Designing a minibinder for a putative adenosine deaminase

A tyrosine sits on a helix near the C-terminus of a putative adenosine deaminase from the leotiomyceta fungi, with an isoleucine one turn away and a glutamate a turn beyond that. This patch is the target for an 87-residue helical minibinder.

Target sequence: MEADFIHDLPKLELHVHIEGTLTPELRWQLAIKNNVQLPYDSLDALRGSYQTMYNHRKELHGDNGLPTFLEAYYGGMEVLRTEDDFYELSMQYFRKASSMNVRYAEPFFDIQAHTRRGVPVTAVMEGLKRAKIDVLSELKIHCKWVLCFLRDMSPESAMEAYEACRPYQGSVFCGVGLDSNEYDRPPTLFDAIFQRARADGLKITSHCDVGQKDTHEHILQVANSIAGYGTDRIDHGLNAAEKPKLIELIKQKDLGMTLCPHAYHRRNPTEYVFPLVRKLFDAGIKITVNSDDPTYMHNMWVEDNLRLVQEHCSFGHREMIQLQANSVAIAWCDEGLKIRLYNELTDFAQKWSPT

Starting binder: SALSILRELQRLMAANAKNAANLKQAKLTIKAFKKEGAKTPPPAEAVRLAKELKRTIEASDESSEDDRERVTHVQLKLTKATVQVLL

The two are predicted to dock like this:
Amino acid sequence: MEADFIHDLPKLELHVHIEGTLTPELRWQLAIKNNVQLPYDSLDALRGSYQTMYNHRKELHGDNGLPTFLEAYYGGMEVLRTEDDFYELSMQYFRKASSMNVRYAEPFFDIQAHTRRGVPVTAVMEGLKRAKIDVLSELKIHCKWVLCFLRDMSPESAMEAYEACRPYQGSVFCGVGLDSNEYDRPPTLFDAIFQRARADGLKITSHCDVGQKDTHEHILQVANSIAGYGTDRIDHGLNAAEKPKLIELIKQKDLGMTLCPHAYHRRNPTEYVFPLVRKLFDAGIKITVNSDDPTYMHNMWVEDNLRLVQEHCSFGHREMIQLQANSVAIAWCDEGLKIRLYNELTDFAQKWSPT
Amino acid sequence: SALSILRELQRLMAANAKNAANLKQAKLTIKAFKKEGAKTPPPAEAVRLAKELKRTIEASDESSEDDRERVTHVQLKLTKATVQVLL
Repeated sequence: MEADFIHDLPKLELHVHIEGTLTPELRWQLAIKNNVQLPYDSLDALRGSYQTMYNHRKELHGDNGLPTFLEAYYGGMEVLRTEDDFYELSMQYFRKASSMNVRYAEPFFDIQAHTRRGVPVTAVMEGLKRAKIDVLSELKIHCKWVLCFLRDMSPESAMEAYEACRPYQGSVFCGVGLDSNEYDRPPTLFDAIFQRARADGLKITSHCDVGQKDTHEHILQVANSIAGYGTDRIDHGLNAAEKPKLIELIKQKDLGMTLCPHAYHRRNPTEYVFPLVRKLFDAGIKITVNSDDPTYMHNMWVEDNLRLVQEHCSFGHREMIQLQANSVAIAWCDEGLKIRLYNELTDFAQKWSPT
Repeated sequence: SALSILRELQRLMAANAKNAANLKQAKLTIKAFKKEGAKTPPPAEAVRLAKELKRTIEASDESSEDDRERVTHVQLKLTKATVQVLL
């Protein structure tokens, strides 16, 4: 077998939604297990619905007859009912992550997407907790969960969900984030919960979607205003590359950014996305490369996203190792673990025989 | 090489923060680093961090959680610098 640098590279993944890793096979199995009626006659029909979604280069609202990403994403969650379901979902992601030499991950989970369907907080949390333990013992991967709120729900509902999740701070999640539909939902609507979470000792982050209405103002709010002085990380935020003052601010604050190149590329031209990625990297910003919702985004995992930036940003071996070093620097784990992760990168770089 | 010595220092400090015998071994490795560094000068920041790590260990009480955390923090800085030397 020829050596494969990207495959063998020790990786961290800091932007993946655990619900976005649900395969059609697991969804089918859980539908049967939980007696959930799916609108598909067979597993092959369900697989076909994913392929139809993939064939949409640009997601078009109001396109009847084709599933959208959001319909598939939320529709898939209907099969997730019990503690064991969240455990198995998590274990399947981490088995896949292990196959790509992922060593550390900080997956998001959308608690409100489950509790609004009547799934108890305890079912979600105990499943994730068991997975975190078994992933370390069985796969030698460290996991720290990030609790996300759906920004198209009210800030009051986010606070209520946060309070219900508090007993699991530390044992399950180490930070909070903000995702879902950003349209007319600026980060400042959620400032109170961000202030509260930080006061409680949690790390905080927020999505800033690519091409979103008011995206530069949202990036500014996330970087500089939220919880007094800005969040601890920016999720996405690619459009900061378009504004020299945002680049300067992000550098001055030493903020990391969790980029998902394929998530952007599936909806935007190559010549738009990848020059912006390279610009942030060349500016010295700690960008990272992630898969976002891989089973809903052409089955493109973290390894595939690294291959995209290799191809379209001309990132070689130095840049690939720097991307992982960026991930270690911005990760929300303890310093002892960061030392071990940096050592894995050093060992890899010293032993690698480039072709 | 300077990189090899930096890595050995990192490994020894990670193992040695909790044990007086291991700390003695780490001090010998720092001494070897200074000798090898004279032949192939390491980057100035790595030298500064290695000296800071040595001083921090020498002042530390292994039974003190605060002191262990300080040692770990300086060790992390040196580890980051080692990756950058490689790149």

Every structure and every verdict on binding here comes from computation, not measurement.

Residues numbered up to 87 below are the binder's, and higher numbers are the target's. At the start, the binder relies on helix 4: T72 and H73 meet the glutamate, E335; Q75 and L76 lie against the isoleucine, I339; and L76, T79, K80 and V83 surround the tyrosine, Y342. Each mutant is made from, and compared with, the best design so far, called the working design.

1. If you try T79S/T82I, what would you expect for binding? Result: a predicted improvement. On helix 4, S79 keeps the threonine's contact with target Y342 despite losing a methyl group. T82 has no stable partner, whereas I82 reaches target T346. The added nonpolar contact may help, though the swaps are not tested separately. Both enter the working design.

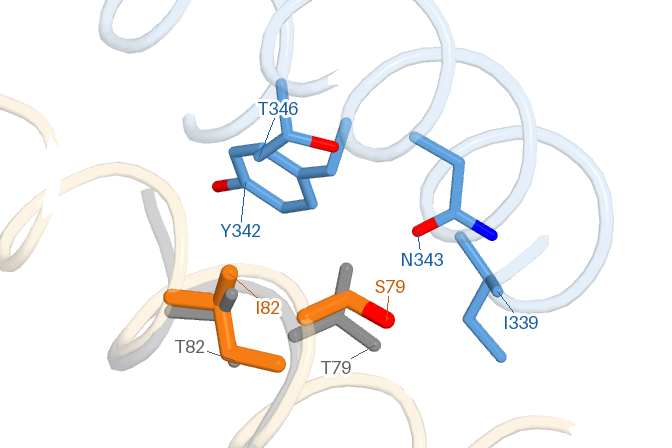
T79S/T82I beside target I339, Y342, N343 and T346, with old side chains gray, new ones orange and target residues blue. The close-ups each come from a single predicted structure, whose polar contacts are dashed; the text counts only contacts that most of the models share.

2. Would S4D/L76E/K80E bind better or worse than the working design? Result: worse, by prediction. L76 nestles among target E335, K338, I339 and Y342. E76 keeps those neighbors but brings a negative charge close to E335, a likely penalty. E80 stays on Y342 and removes the positive charge near target K286, which is not enough to rescue the mutant. Position 4 remains off the interface.

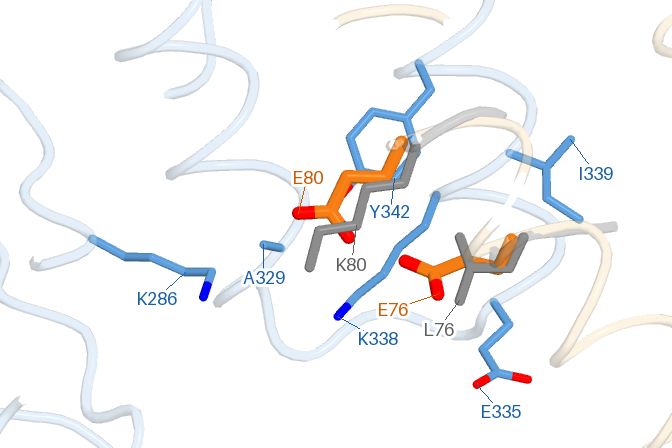
L76E/K80E with target K286, E335, K338, I339 and Y342.

3. Is T72F/L76V/S79K an upgrade? Result: no, a large predicted downgrade. The swaps add bulk beside target E335, shorten the central leucine and put a long, charged chain against Y342. Crowding and lost packing are plausible, but the mutant has no reliable modelled placement from which to read new contacts.

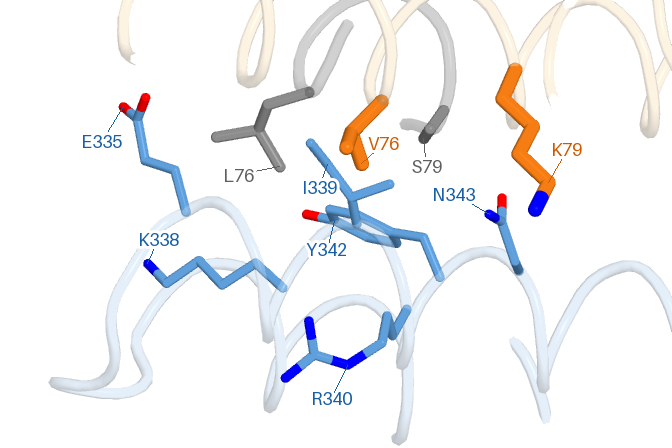
L76V/S79K laid onto the earlier design's pose, near target E335, K338, I339 and Y342.

4. What would you anticipate from R7T/S79N/V83W? Result: a steep predicted decline. In the working design, R7 on helix 1 forms a salt bridge with target D347 and hydrogen bonds to T346 and Q350. Threonine lacks its charge and reach, while N79 and W83 enlarge two side chains already touching Y342. Any of these could hurt, and the complex is too uncertain to say which.

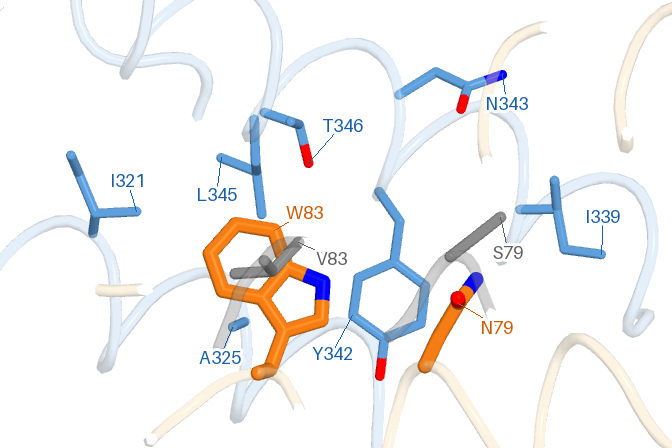
V83W/S79N among target I321, A325, Y342, L345 and T346.

5. Does Q75S/L86P fare better or worse? Result: far worse predicted binding. Q75 rests on target I339, and L86 on T346, A349 and Q350. Serine offers less surface, and proline, lacking a backbone NH, may unsettle the end of helix 4. With no trustworthy pose, both explanations remain inferences.

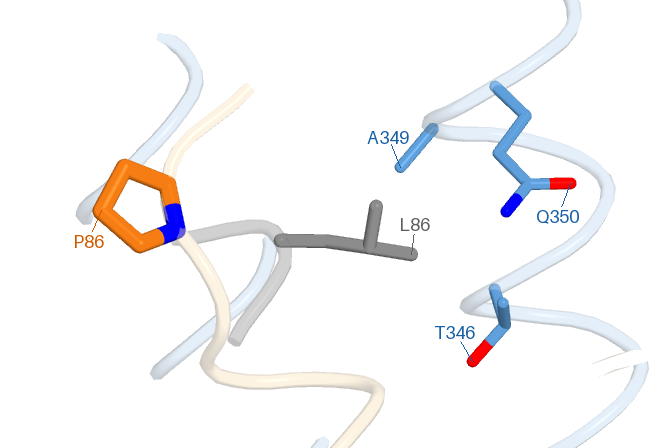
L86P beside target T346, A349 and Q350.

6. Does E69I/H73R/S79D count as an upgrade? Result: no, a major downgrade in the model. Binder E69 only grazes target E335, H73 hydrogen bonds to it, and S79 sits against Y342. The mutant cannot be placed with confidence. Like K79 and N79 before it, D79 may fit poorly by the aromatic ring, although each comes with other swaps.

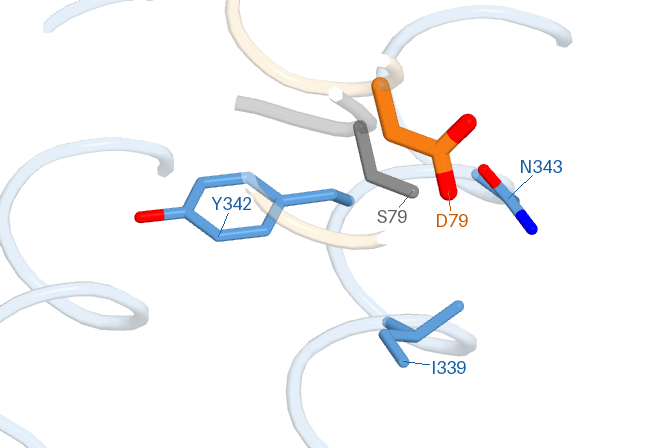
S79D laid onto the earlier design's pose, with target I339, Y342 and N343.

7. If you try R7L/L76M/K80D, what happens to binding? Result: it is predicted to fall sharply. Leucine cannot make R7's salt bridge or side-chain hydrogen bonds, and the other swaps alter two residues lying against target Y342. Losing the arginine is a reasonable suspect, but again no dependable pose emerges.

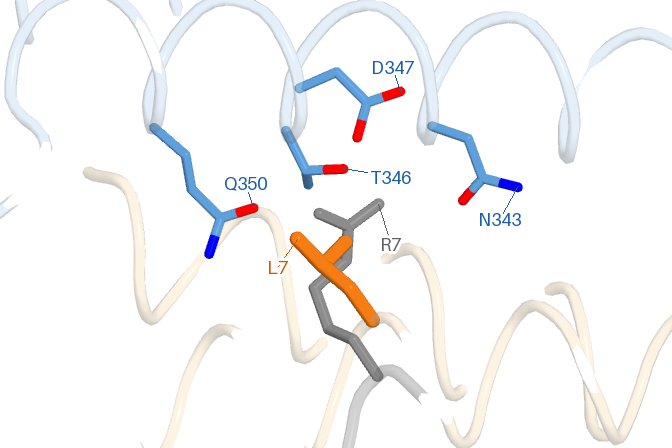
R7L laid onto the earlier design's pose, with target N343, T346, D347 and Q350.

8. Would R70K/Q75M bind better or worse? Result: far better, by prediction. Position 70 on helix 4 has no lasting contact either way, and M75 only brushes target I339, where Q75 packs against it. These local contacts do not explain the gain. Over on helix 1, however, Q10 gains packing and a hydrogen bond with target T346, and A14 meets R340, suggesting that the binder settles differently. Both swaps are kept.

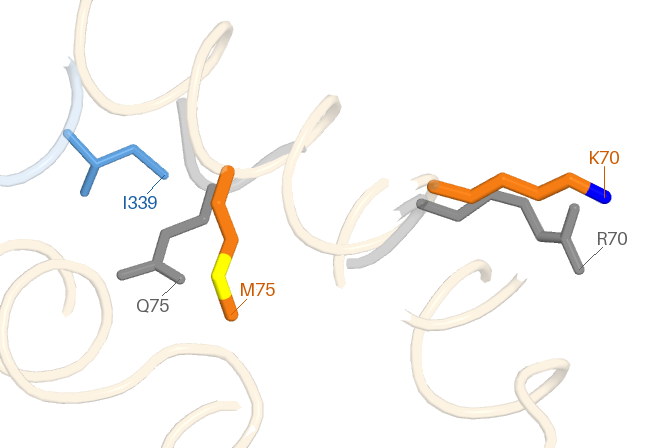
Q75M/R70K with target I339.

9. Is N16D/R55K/L86F an upgrade? Result: yes, a predicted upgrade. L86 by now touches only target T346, while the broader F86 spans T346 and Q350. Binder R7 adds hydrogen bonds to the side chain and backbone of N343 and packs against D347, though L87 loses Q322. Positions 16 and 55, in a loop and helix 3, stay off the target, so F86 is the likeliest contributor. All three carry forward.

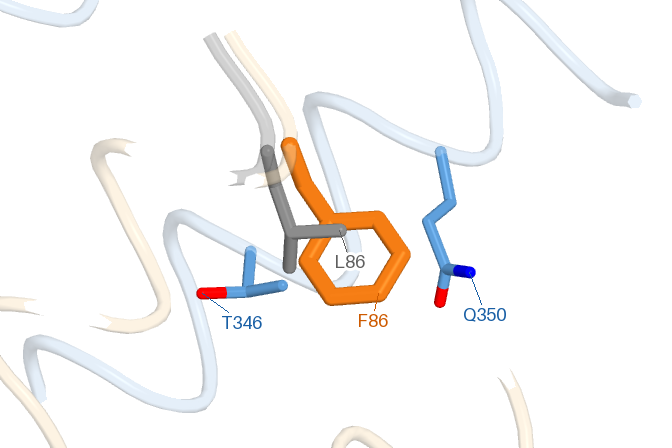
L86F beside target T346 and Q350.

10. What would you expect from T72W/L76M? Result: a large drop in predicted binding. T72 lies against target E335, but W72 meets I339 instead. M76 keeps E335 and I339 while losing the leucine's contacts with K338 and Y342, and binder R7 loses its bond to the N343 backbone. The smaller threonine and branched leucine probably seat helix 4 better.

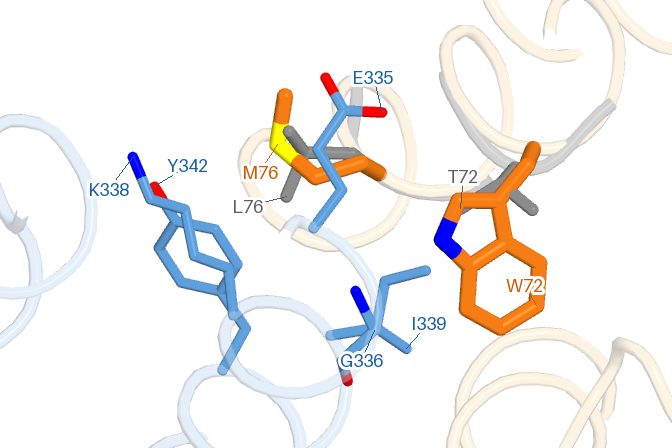
L76M/T72W with target E335, K338, I339 and Y342.

11. Is H73K/M75E better or worse than the working design? Result: much worse in the prediction. K73 replaces the histidine's hydrogen bond and packing at target E335 with a salt bridge. E75 presses against nonpolar I339, and helix 1 residues R7 and A14 lose contacts with N343. Partly shielding the glutamate from water may cost more than the salt bridge repays.

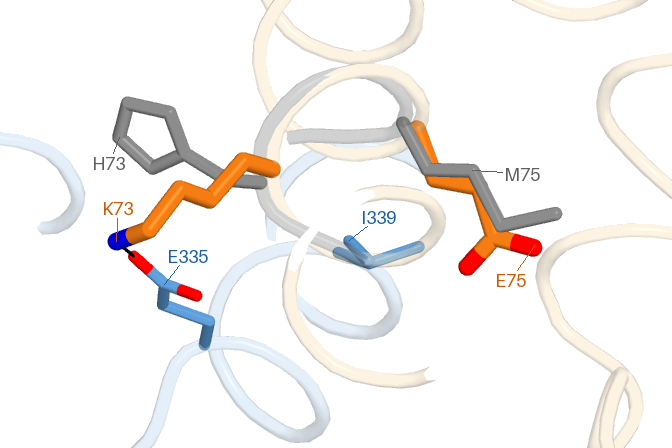
H73K/M75E beside target E335 and I339.

12. Would E8R/E52I/M75E be an upgrade? Result: no, a severe predicted downgrade. Positions 8 and 52 have no steady partner on the target before or after. E75 again lies against I339, and binder R7 again loses its hydrogen bonds to N343. The repeat strengthens the case against glutamate at 75 without isolating it.

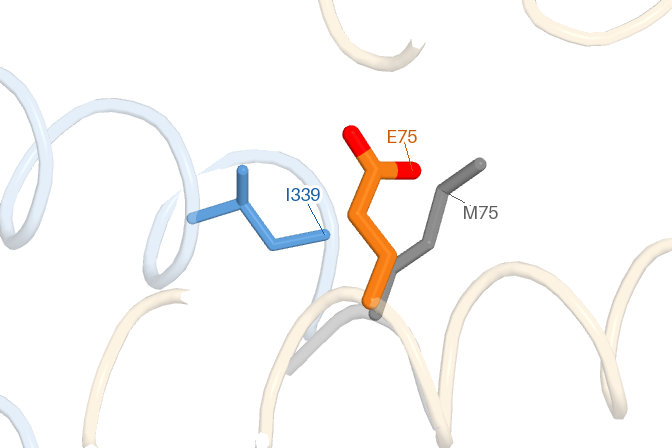
M75E beside target I339.

13. If you try A14Y/K80V/Q84R, how should binding respond? Result: with a large predicted decline. Small A14 fits against target R340 and N343, whereas Y14 leaves N343 and spreads across G336, I339 and R340, perhaps nudging helix 1. Binder Q10 gains a bond to N343, but R7 loses its bond to that residue's backbone. V80 keeps Y342, while R84 gives up the glutamine's hydrogen bond to Q322, another possible cost.

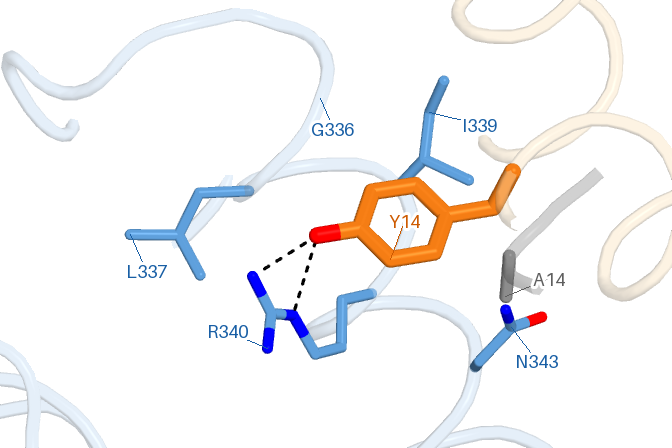
A14Y with target G336, I339, R340 and N343.

14. Would N19F/H73K bind better or worse? Result: worse, as modelled. H73 hydrogen bonds to target E335, but this time K73 scarcely reaches it, and binder R7 loses its bond to the N343 backbone. Position 19 on helix 2 makes no stable contact, so any effect of phenylalanine is presumably indirect.

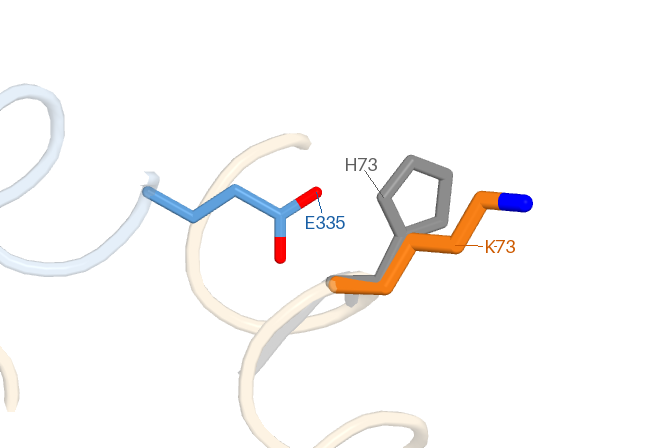
H73K beside target E335.

15. Is R7L/I82N an upgrade? Result: no, a large predicted downgrade. R7 engages target N343, T346, D347 and Q350, while L7 merely skims Q350. Position 82 touches T346 lightly with either side chain. The vanished arginine network is the likelier cause, and extra packing by binder F86 and L87 does not offset the loss.

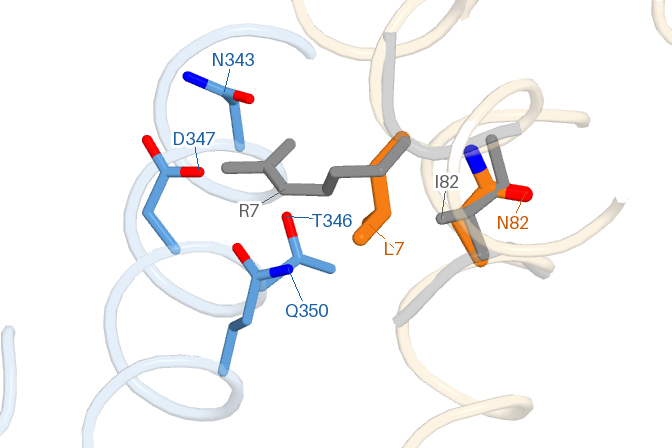
R7L/I82N with target N343, T346, D347 and Q350.

16. What would you anticipate from N22V/H73K? Result: a predicted improvement. K73 again trades the hydrogen bond to target E335 for a glancing touch, and position 22 on helix 2 stays off the interface. Binder Q10 gains a hydrogen bond to the Y342 backbone. Since mutant 14 also carries H73K, the difference seems to lie with the accompanying helix 2 swaps, though the contacts do not show how. Both swaps are kept.

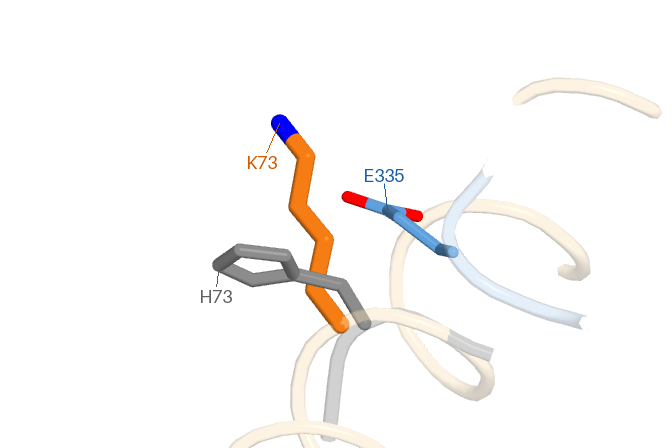
H73K with target E335.

The best design overall is mutant 16, which carries N16D/N22V/R55K/R70K/H73K/Q75M/T79S/T82I/L86F. Its interface is modelled with confidence, and it is predicted to bind far better than the start.

Final binder: SALSILRELQRLMAADAKNAAVLKQAKLTIKAFKKEGAKTPPPAEAVRLAKELKKTIEASDESSEDDREKVTKVMLKLSKAIVQVFL

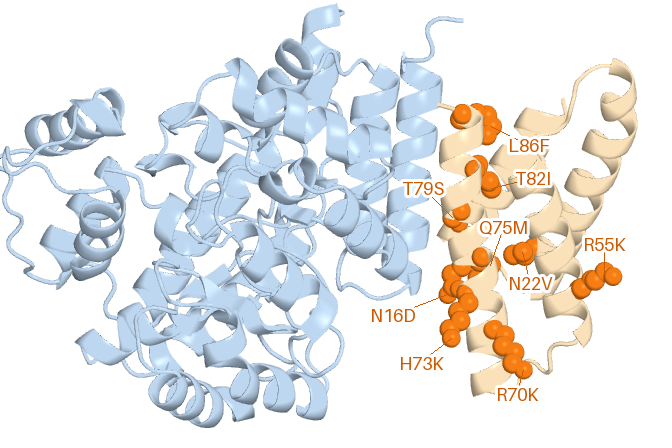
The whole final complex, with the target pale blue, the binder pale orange and side chains that differ from the start as orange spheres.

The predictions favor a largely nonpolar helix 4 face along target I339 and Y342: methionine at 75, leucine at 76, a small serine at 79 and valine at 83. At one end, T72 rests on target E335. At the other, Q84 hydrogen bonds to Q322, aromatic F86 covers T346 and Q350, and L87 lies against R318 and I321. From helix 1, they favor long polar side chains, with R7 linking to target N343, D347 and Q350 and Q10 to Y342 and T346, alongside a small A14.

Every mutant combines swaps, so the cautions are inferences. The predictions disfavor replacing R7 or L76, glutamate at 75, larger polar or charged residues at 79, bulky aromatics at 14, 72 or 83, and proline at 86. They also give no reason to replace K80, despite its like-charged neighbor, target K286.